Designing a minibinder against a rhodanese domain

The starting design is a helical minibinder of 67 residues, set against helices and loops of a rhodanese domain-containing protein from Gammaproteobacteria.

Starting binder: EAEELLRRYRRYPRYSPYGGYNAAMQAARREGNAEAMRLVLDLYARHPKNTEALIEVFREQLAEASR

Target: MLDMKRHLILSQGMTLALSWLVSLSVLAAGPSAETVEGAKTIDAQEAKALWLKGAAFIDTRSSSDWETGRIPGALHINVKNPEFNPNYIGQYVAKDQPVVSYCNAELCHRAQKGAELLVKFGYTQVYYFRLGFPSWKNAQFPYE

The predicted pose of the binder on its target:
């Protein structure tokens, strides 16, 4: 009787410790920044308004994310790849054209990095769509 | 002009099916060329991977440009 109670307590303690270790790993990665210097952070409604006005959208995600769905008309340029450079992007997006950087939700840092790089490259109307493709879908906007 | 943009963007594999038509549409829209906008809409509406929601987006943009 007493030995079973002590084993159950130790098991629960170990489970809680493992849960904390997993949580600490997620917290160490942390969410993406809420703002990017030189860019404007936008939500899904603002992204849709820009989309209707013909703003360029850059999908900064992996090829596998792109293949499962994207904002219609987006350019797929993985921010981790050498293609994310001013010469390549400049073939499709003028420096004064509104440009939106997006990825997945707030734990995806690619949209933040994309917005930072676009500002560095001299784009003058950079928009940081932080909550990204999931929030676009949750708003029930058209997607492909 | 819009047809030339469509030929250019059809060769870019990183666009979605909508993407090339939208590039041409926005170019025509910037020029105020409603006739070119109508051509792009008609071409997209005949595309086998069109969607009704995206056709309606183009219709609204054309209607705006025609006022």
């Amino acid at each position: 009787m007493l030995d079973m109670k002590r084993h159950l307590i130790l098991s629960q303690g170990m489970t809680l410790a493992l849960s904390w270790l997993v949580s600490l790993s997620v917290l160490a990665a942390g969410p993406s920044a809420e703002t990017v210097e030189g860019a404007k952070t936008i939500d899904a409604q603002e992204a849709k308004a820009l989309w209707l006005k013909g703003a360029a959208f850059i999908d900064t995600r992996s090829s596998s994310d792109w293949e499962t769905g994207r904002i219609p008309g987006a350019l797929h340029i993985n921010v981790k790849n050498p293609e994310f450079n001013p010469n390549y992007i400049g073939q499709y997006v003028a420096k004064d054209q509104p440009v939106v950087s997006y990825c997945n939700a707030e734990l995806c840092h690619r949209a933040q990095k994309g917005a930072e790089l676009l500002v560095k490259f001299g784009y003058t109307q950079v928009y940081y769509f932080r909550l990204g493709f999931p929030s676009w879908k949750n708003a029930q906007f058209p997607y492909e | 002009e819009a047809e030339e943009l469509l030929r250019r963007y059809r060769r870019y594999p990183r666009y979605s099916p909508y993407g090339g038509y939208n590039a041409a549409m926005q170019a025509a829209r910037r020029e105020g060329n409603a006739e070119a906008m109508r051509l792009v809409l008609d071409l997209y509406a005949r595309h086998p991977k069109n969607t009704e929601a995206l056709i309606e987006v183009f219709r609204e943009q054309l209607a705006e440009a025609s006022r």

All structures and mutation effects here are inferred from computer predictions, not measured. On the binder's fourth helix, A53 rests on target P142, L54 on W51 and P72, and V57 on W51 and L52, while Q61 hydrogen-bonds to the L52 backbone. Elsewhere, binder Y9, Y18 and Q26 meet target Y92, G73 and G54 respectively, and binder R14 forms a salt bridge with target E83. Each step mutates the reference, meaning the best binder so far.

Step 1. Say we engineer Y to F at position 18, R to Y at 29 and L to F at 54. Gain, loss or no real change in predicted binding?

Result: A large loss. No reliable bound arrangement emerges. Position 18 loses its hydroxyl, 29 its charge beside target K53, and 54 grows against target W51 and P72, but their effects cannot be separated.

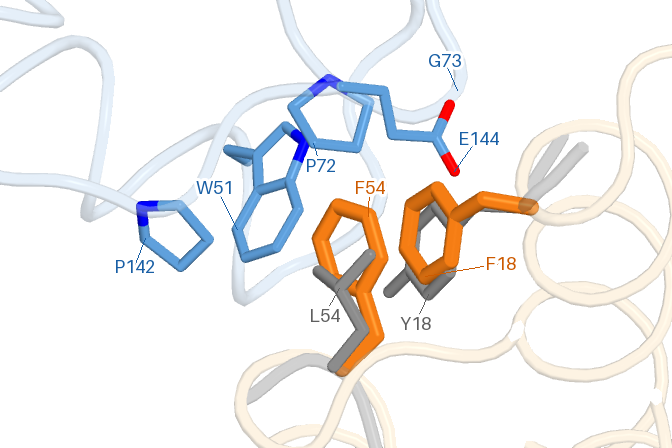
L to F at 54 and Y to F at 18 near target W51, P72 and G73, with old side chains gray, new ones orange and target residues blue. Dashes in these pictures mark polar contacts in a single prediction; the text follows the consensus of the predictions, so the two can differ.

Step 2. How do R to P at position 14, L to Q at 54 and Q to E at 61 look for binding?

Result: Poor; predicted binding deteriorates sharply, and the binder's placement is uncertain. Proline cannot keep the salt bridge to target E83, and glutamine brings a polar group to the hydrophobic W51 and P72. Glutamate cannot donate a hydrogen bond to the target's L52 backbone. Any of these may contribute.

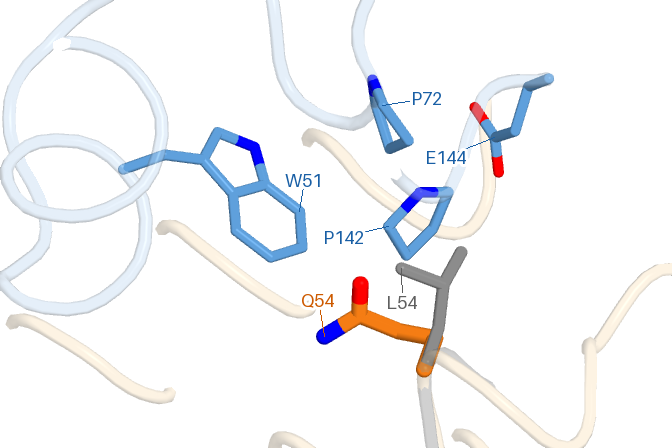
L to Q at 54, overlaid near target W51 and P72.

Step 3. With Y to N at position 9, R to H at 14 and R to Q at 29, is binding predicted to be tighter than the reference's?

Result: No, about as tight, so the reference stays. Positions 9 and 29 let go of the target, and binder Q26 and Q61 lose their contacts. H14 trades the E83 salt bridge for hydrogen bonds to target Y88 and Y92 and packing against Y92, which may compensate.

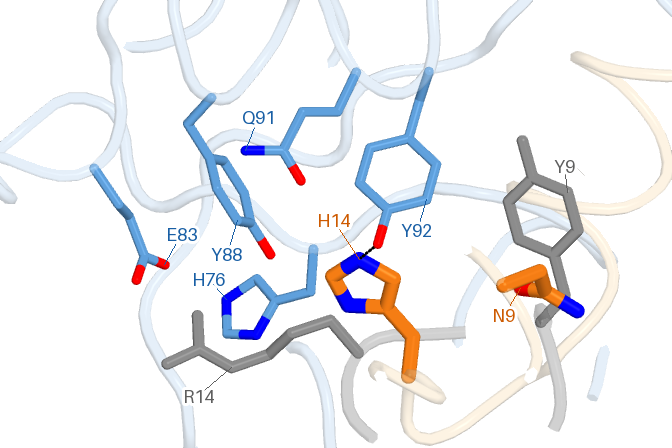
R to H at 14 and Y to N at 9, near target E83, Y88 and Y92.

Step 4. Is a variant with Y to H at position 18, R to Y at 29 and L to M at 54 an upgrade or a downgrade?

Result: A predicted downgrade. A smaller ring replaces the tyrosine on target G73, and a more flexible chain replaces the leucine on W51 and P72. The new contacts are too uncertain to reveal a cause.

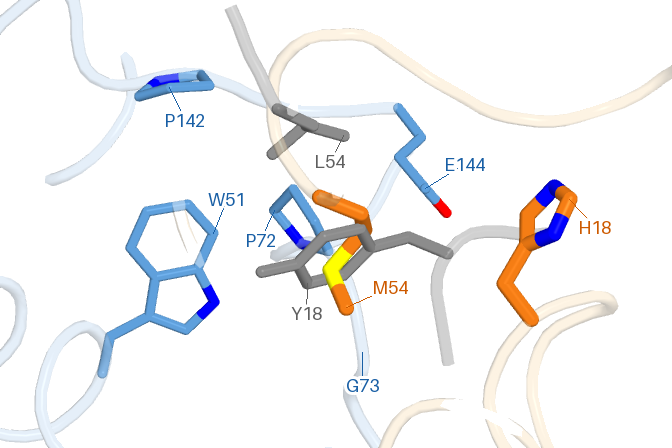
L to M at 54 and Y to H at 18, near target W51, P72 and G73.

Step 5. Could R to D at position 29 boost affinity?

Result: No, it is predicted to reduce binding greatly, leaving no dependable pose. The arginine only grazes target K53, so its contacts do not explain the drop. A negative charge near a lysine is evidently no guarantee of improvement.

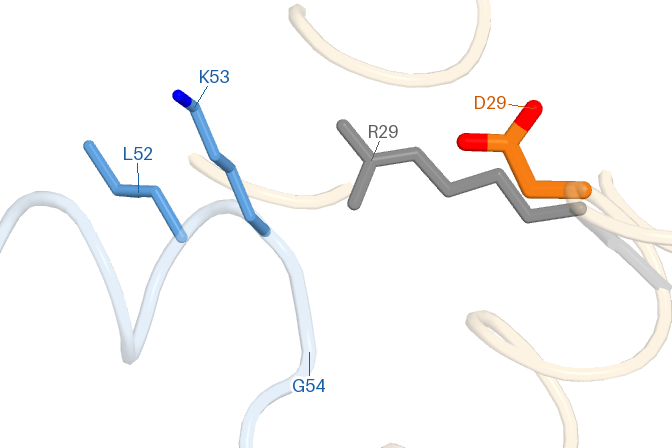
R to D at 29, overlaid near target L52, K53 and G54.

Step 6. Would L to F at position 54 alone make a stronger or weaker candidate?

Result: Weaker, by prediction, with no clear docking. Leucine fits against target W51 and P72, where a rigid aromatic ring may be too bulky.

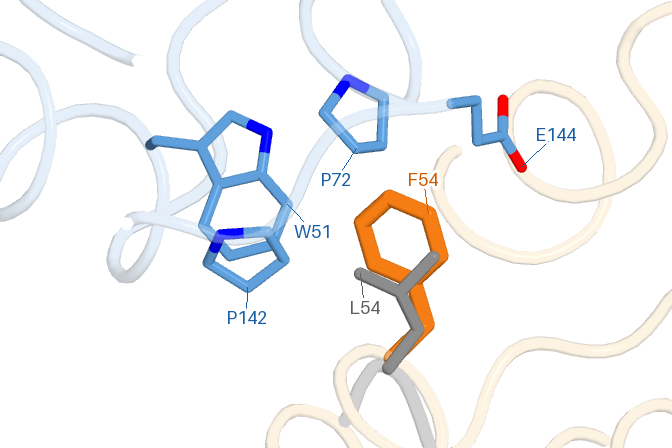
L to F at 54, overlaid near target W51 and P72.

Step 7. Say we introduce Y to R at position 15, R to L at 29 and V to S at 57. Gain, loss or no real change?

Result: A predicted loss, with the pose unresolved. Y15 has no lasting contact, whereas V57 covers target W51 and L52. Polar serine plausibly suits that patch poorly, though the other mutations may matter too.

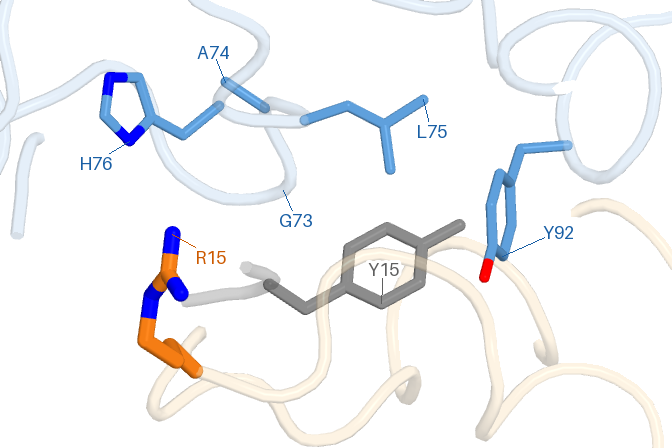
Y to R at 15, overlaid near target L75, H76 and Y92.

Step 8. How does A to G at position 53 look for binding?

Result: Poor; modelled binding deteriorates and placement becomes doubtful. Glycine removes the methyl group lying on target P142 and may also loosen the fourth helix.

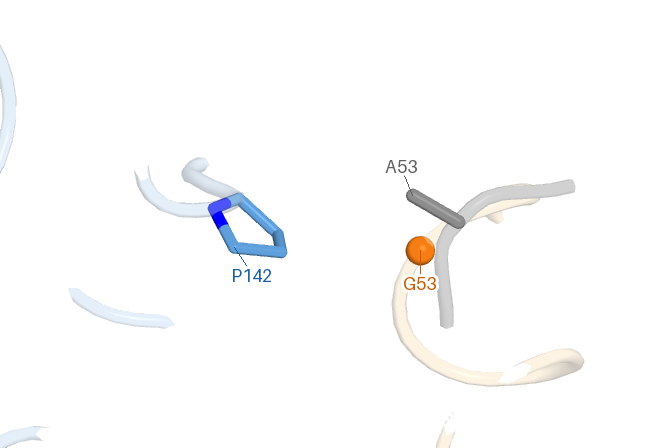
A to G at 53, overlaid near target P142.

Step 9. Is A to E at position 45 predicted to give tighter binding than the reference?

Result: Yes, much tighter, and this variant becomes the reference. Neither side chain at this third-helix position holds the target, so the effect appears indirect. The binder shifts, bringing its Y18 against target W66 and its T51 against target P72 and E144. That added packing may explain the gain, though the cause of the shift is unclear.

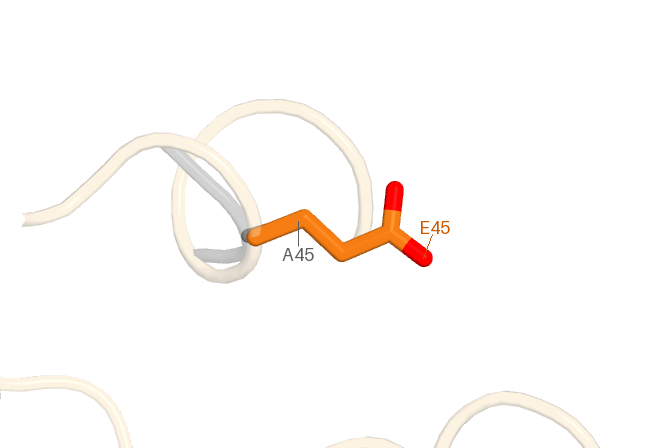
A to E at 45, with the old binder laid onto the new pose and no target residue near enough to draw.

Step 10. Is A to K at position 23 an upgrade or a downgrade?

Result: A large predicted downgrade, without a trustworthy pose. In the reference, this second-helix alanine sits against target Y92, probably leaving little room for a long, charged lysine.

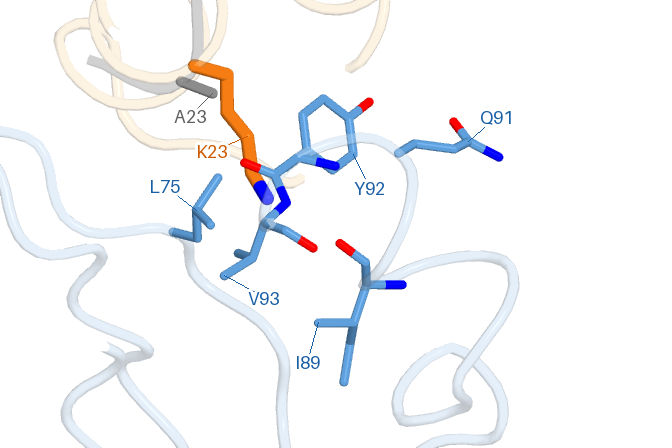
A to K at 23, overlaid near target L75 and Y92.

Step 11. Could R to L at position 30, A to V at 53 and L to I at 54 boost affinity?

Result: No, computed binding falls steeply and the complex is ill defined. Leucine cannot keep R30's salt bridge to target D96. Valine and isoleucine branch close to the backbone and may fit poorly against target P142, W51 and P72.

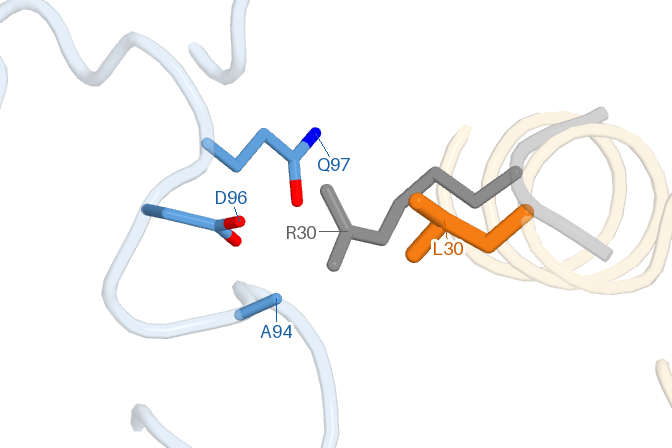
R to L at 30, overlaid near target A94, D96 and Q97.

Step 12. Would A to V at position 53, L to V at 54 and Q to V at 61 make a stronger or weaker candidate?

Result: Far weaker, the prediction suggests, with no settled placement. Valine adds bulk at target P142 and shortens the reach toward W51 and P72, while binder Q61 has little contact to lose. Valines also favor helices less than the residues they replace.

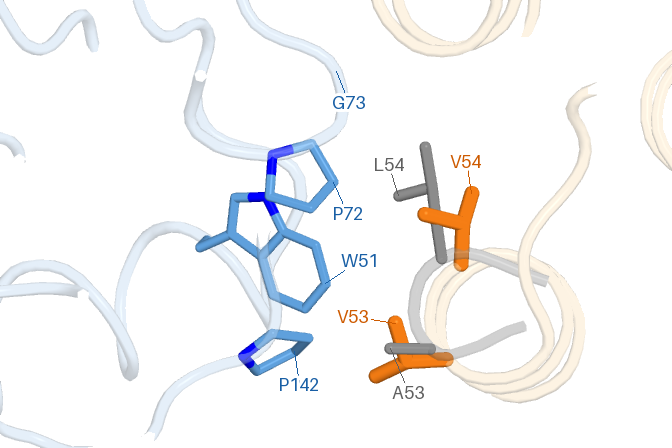
L to V at 54 and A to V at 53, near target W51, P72 and P142.

Step 13. Say we engineer V to F at position 57. Gain, loss or no real change?

Result: A large predicted loss, and docking becomes unreliable. Valine nestles against target W51 and L52. Phenylalanine is hydrophobic too, so its size or shape is the likely problem.

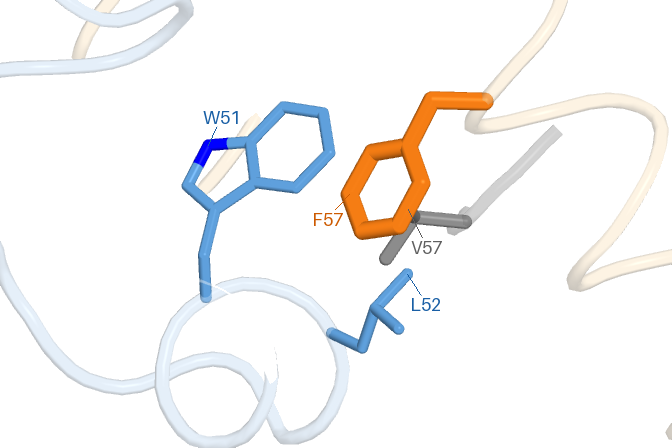
V to F at 57, beside target W51 and L52.

Step 14. How does R to T at position 29 look for binding?

Result: Very poor; predicted binding drops sharply. In the current reference, R29 hydrogen-bonds to the backbone of target K53. Threonine makes no lasting contact, perhaps because it is too short.

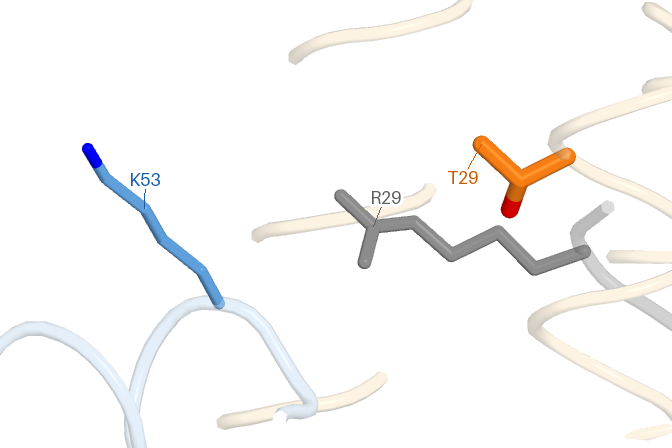
R to T at 29, beside target K53.

Step 15. Is Q to K at position 26 expected to tighten binding?

Result: No, predicted binding is much looser and the pose uncertain. Glutamine lies against target G54. A positive charge may be unwelcome there, next to target K53.

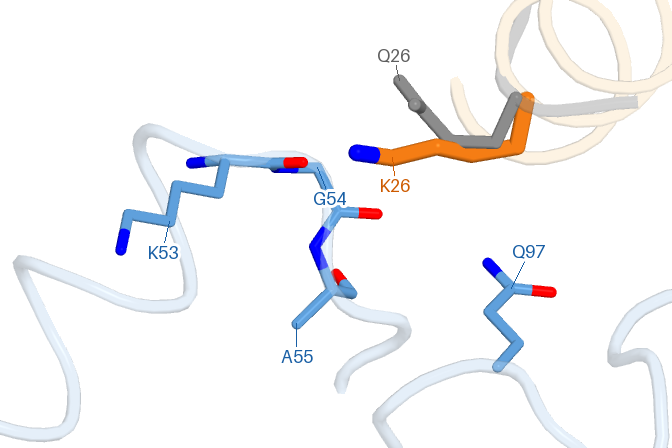
Q to K at 26, overlaid near target K53, G54 and A55.

Step 16. Is a variant with S to N at position 16, Y to S at 18 and R to K at 29 an upgrade or a downgrade?

Result: A predicted upgrade, and all three mutations enter the reference. N16 hydrogen-bonds to target E144, where the old serine has no stable partner. S18 gives up tyrosine's packing on target W66 and R70 and its backbone bond to A74, but bonds to E144 and the G73 backbone. K29 only brushes target K53, losing the backbone bond, while binder R30 gains packing on target A94. The bonds to E144 may outweigh the losses, although no mutation is tested alone.

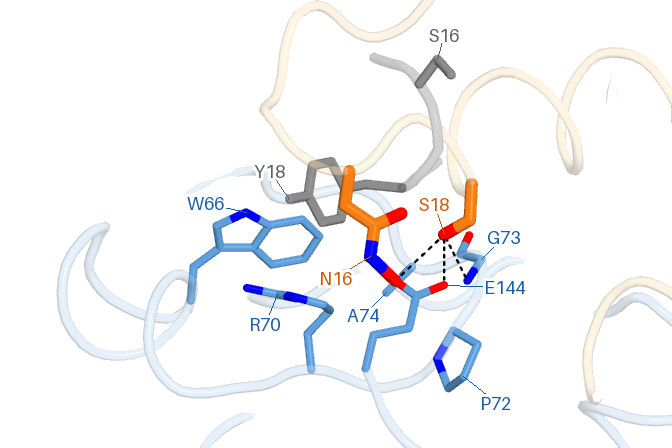
Y to S at 18 and S to N at 16, near target W66, G73 and E144.

Step 17. Could P to Q at position 13, Y to G at 15 and A to R at 27 boost affinity?

Result: No, predicted binding stays level, and the reference is kept. None of the old residues engages the target consistently, nor does G15. Q13 and R27 merely skim target H76 and Q91 respectively, suggesting that these positions are peripheral.

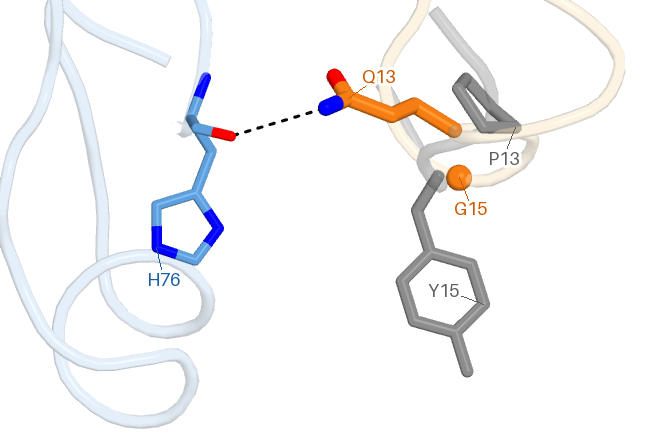
P to Q at 13 and Y to G at 15, near target H76.

Step 18. Would Y to L at position 12 make a stronger or weaker candidate?

Result: Neither; it is predicted to be about equivalent and is not adopted. Tyrosine's hydrogen bond to the target's H76 backbone gives way to a faint contact with Y92. Binder Q61 regains its bond to the target's L52 backbone, possibly offsetting this.

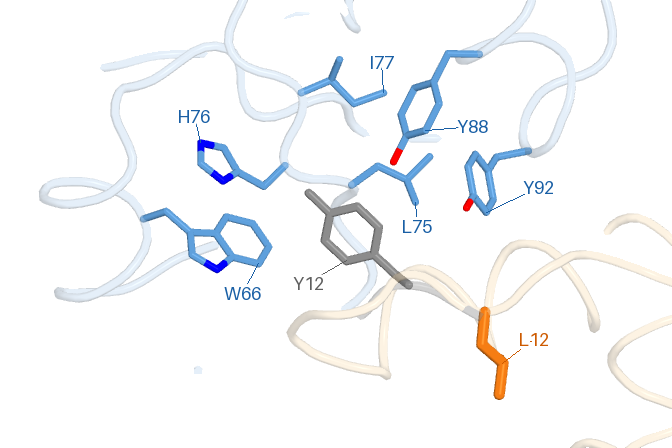
Y to L at 12, near target H76 and Y92.

The best design overall comes from step 16, with S to N at position 16, Y to S at 18, R to K at 29 and A to E at 45. Its interface is confidently modelled, and its predicted binding is far better than the starting design's.

Final binder: EAEELLRRYRRYPRYNPSGGYNAAMQAAKREGNAEAMRLVLDLYERHPKNTEALIEVFREQLAEASR

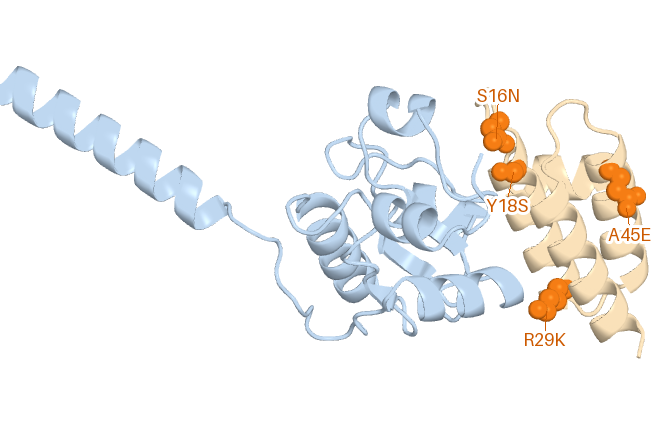
The final complex, with the target pale blue, the binder pale orange and the mutated side chains as orange spheres.

Against this target, the predictions favor closely fitted hydrophobic side chains on the binder's fourth helix: A53 on target P142, L54 on P72, and V57 on W51 and L52. Binder Y9 and the small A23 rest on target Y92, and neutral Q26 on G54. Around these, the favored design has short polar residues, N16, S18 and T51, hydrogen-bonding to target E144, and a long R30 reaching target A94 and Q97. Glutamate at binder position 45 is favored despite having no steady contact.

On the binder, the predictions argue against phenylalanine at 54 or 57, glycine at 53, lysine at 23 or 26, and aspartate or threonine at 29, where the longer polar lysine and glutamine are tolerated alongside other mutations. Positions 12, 13, 15 and 27 appear more forgiving.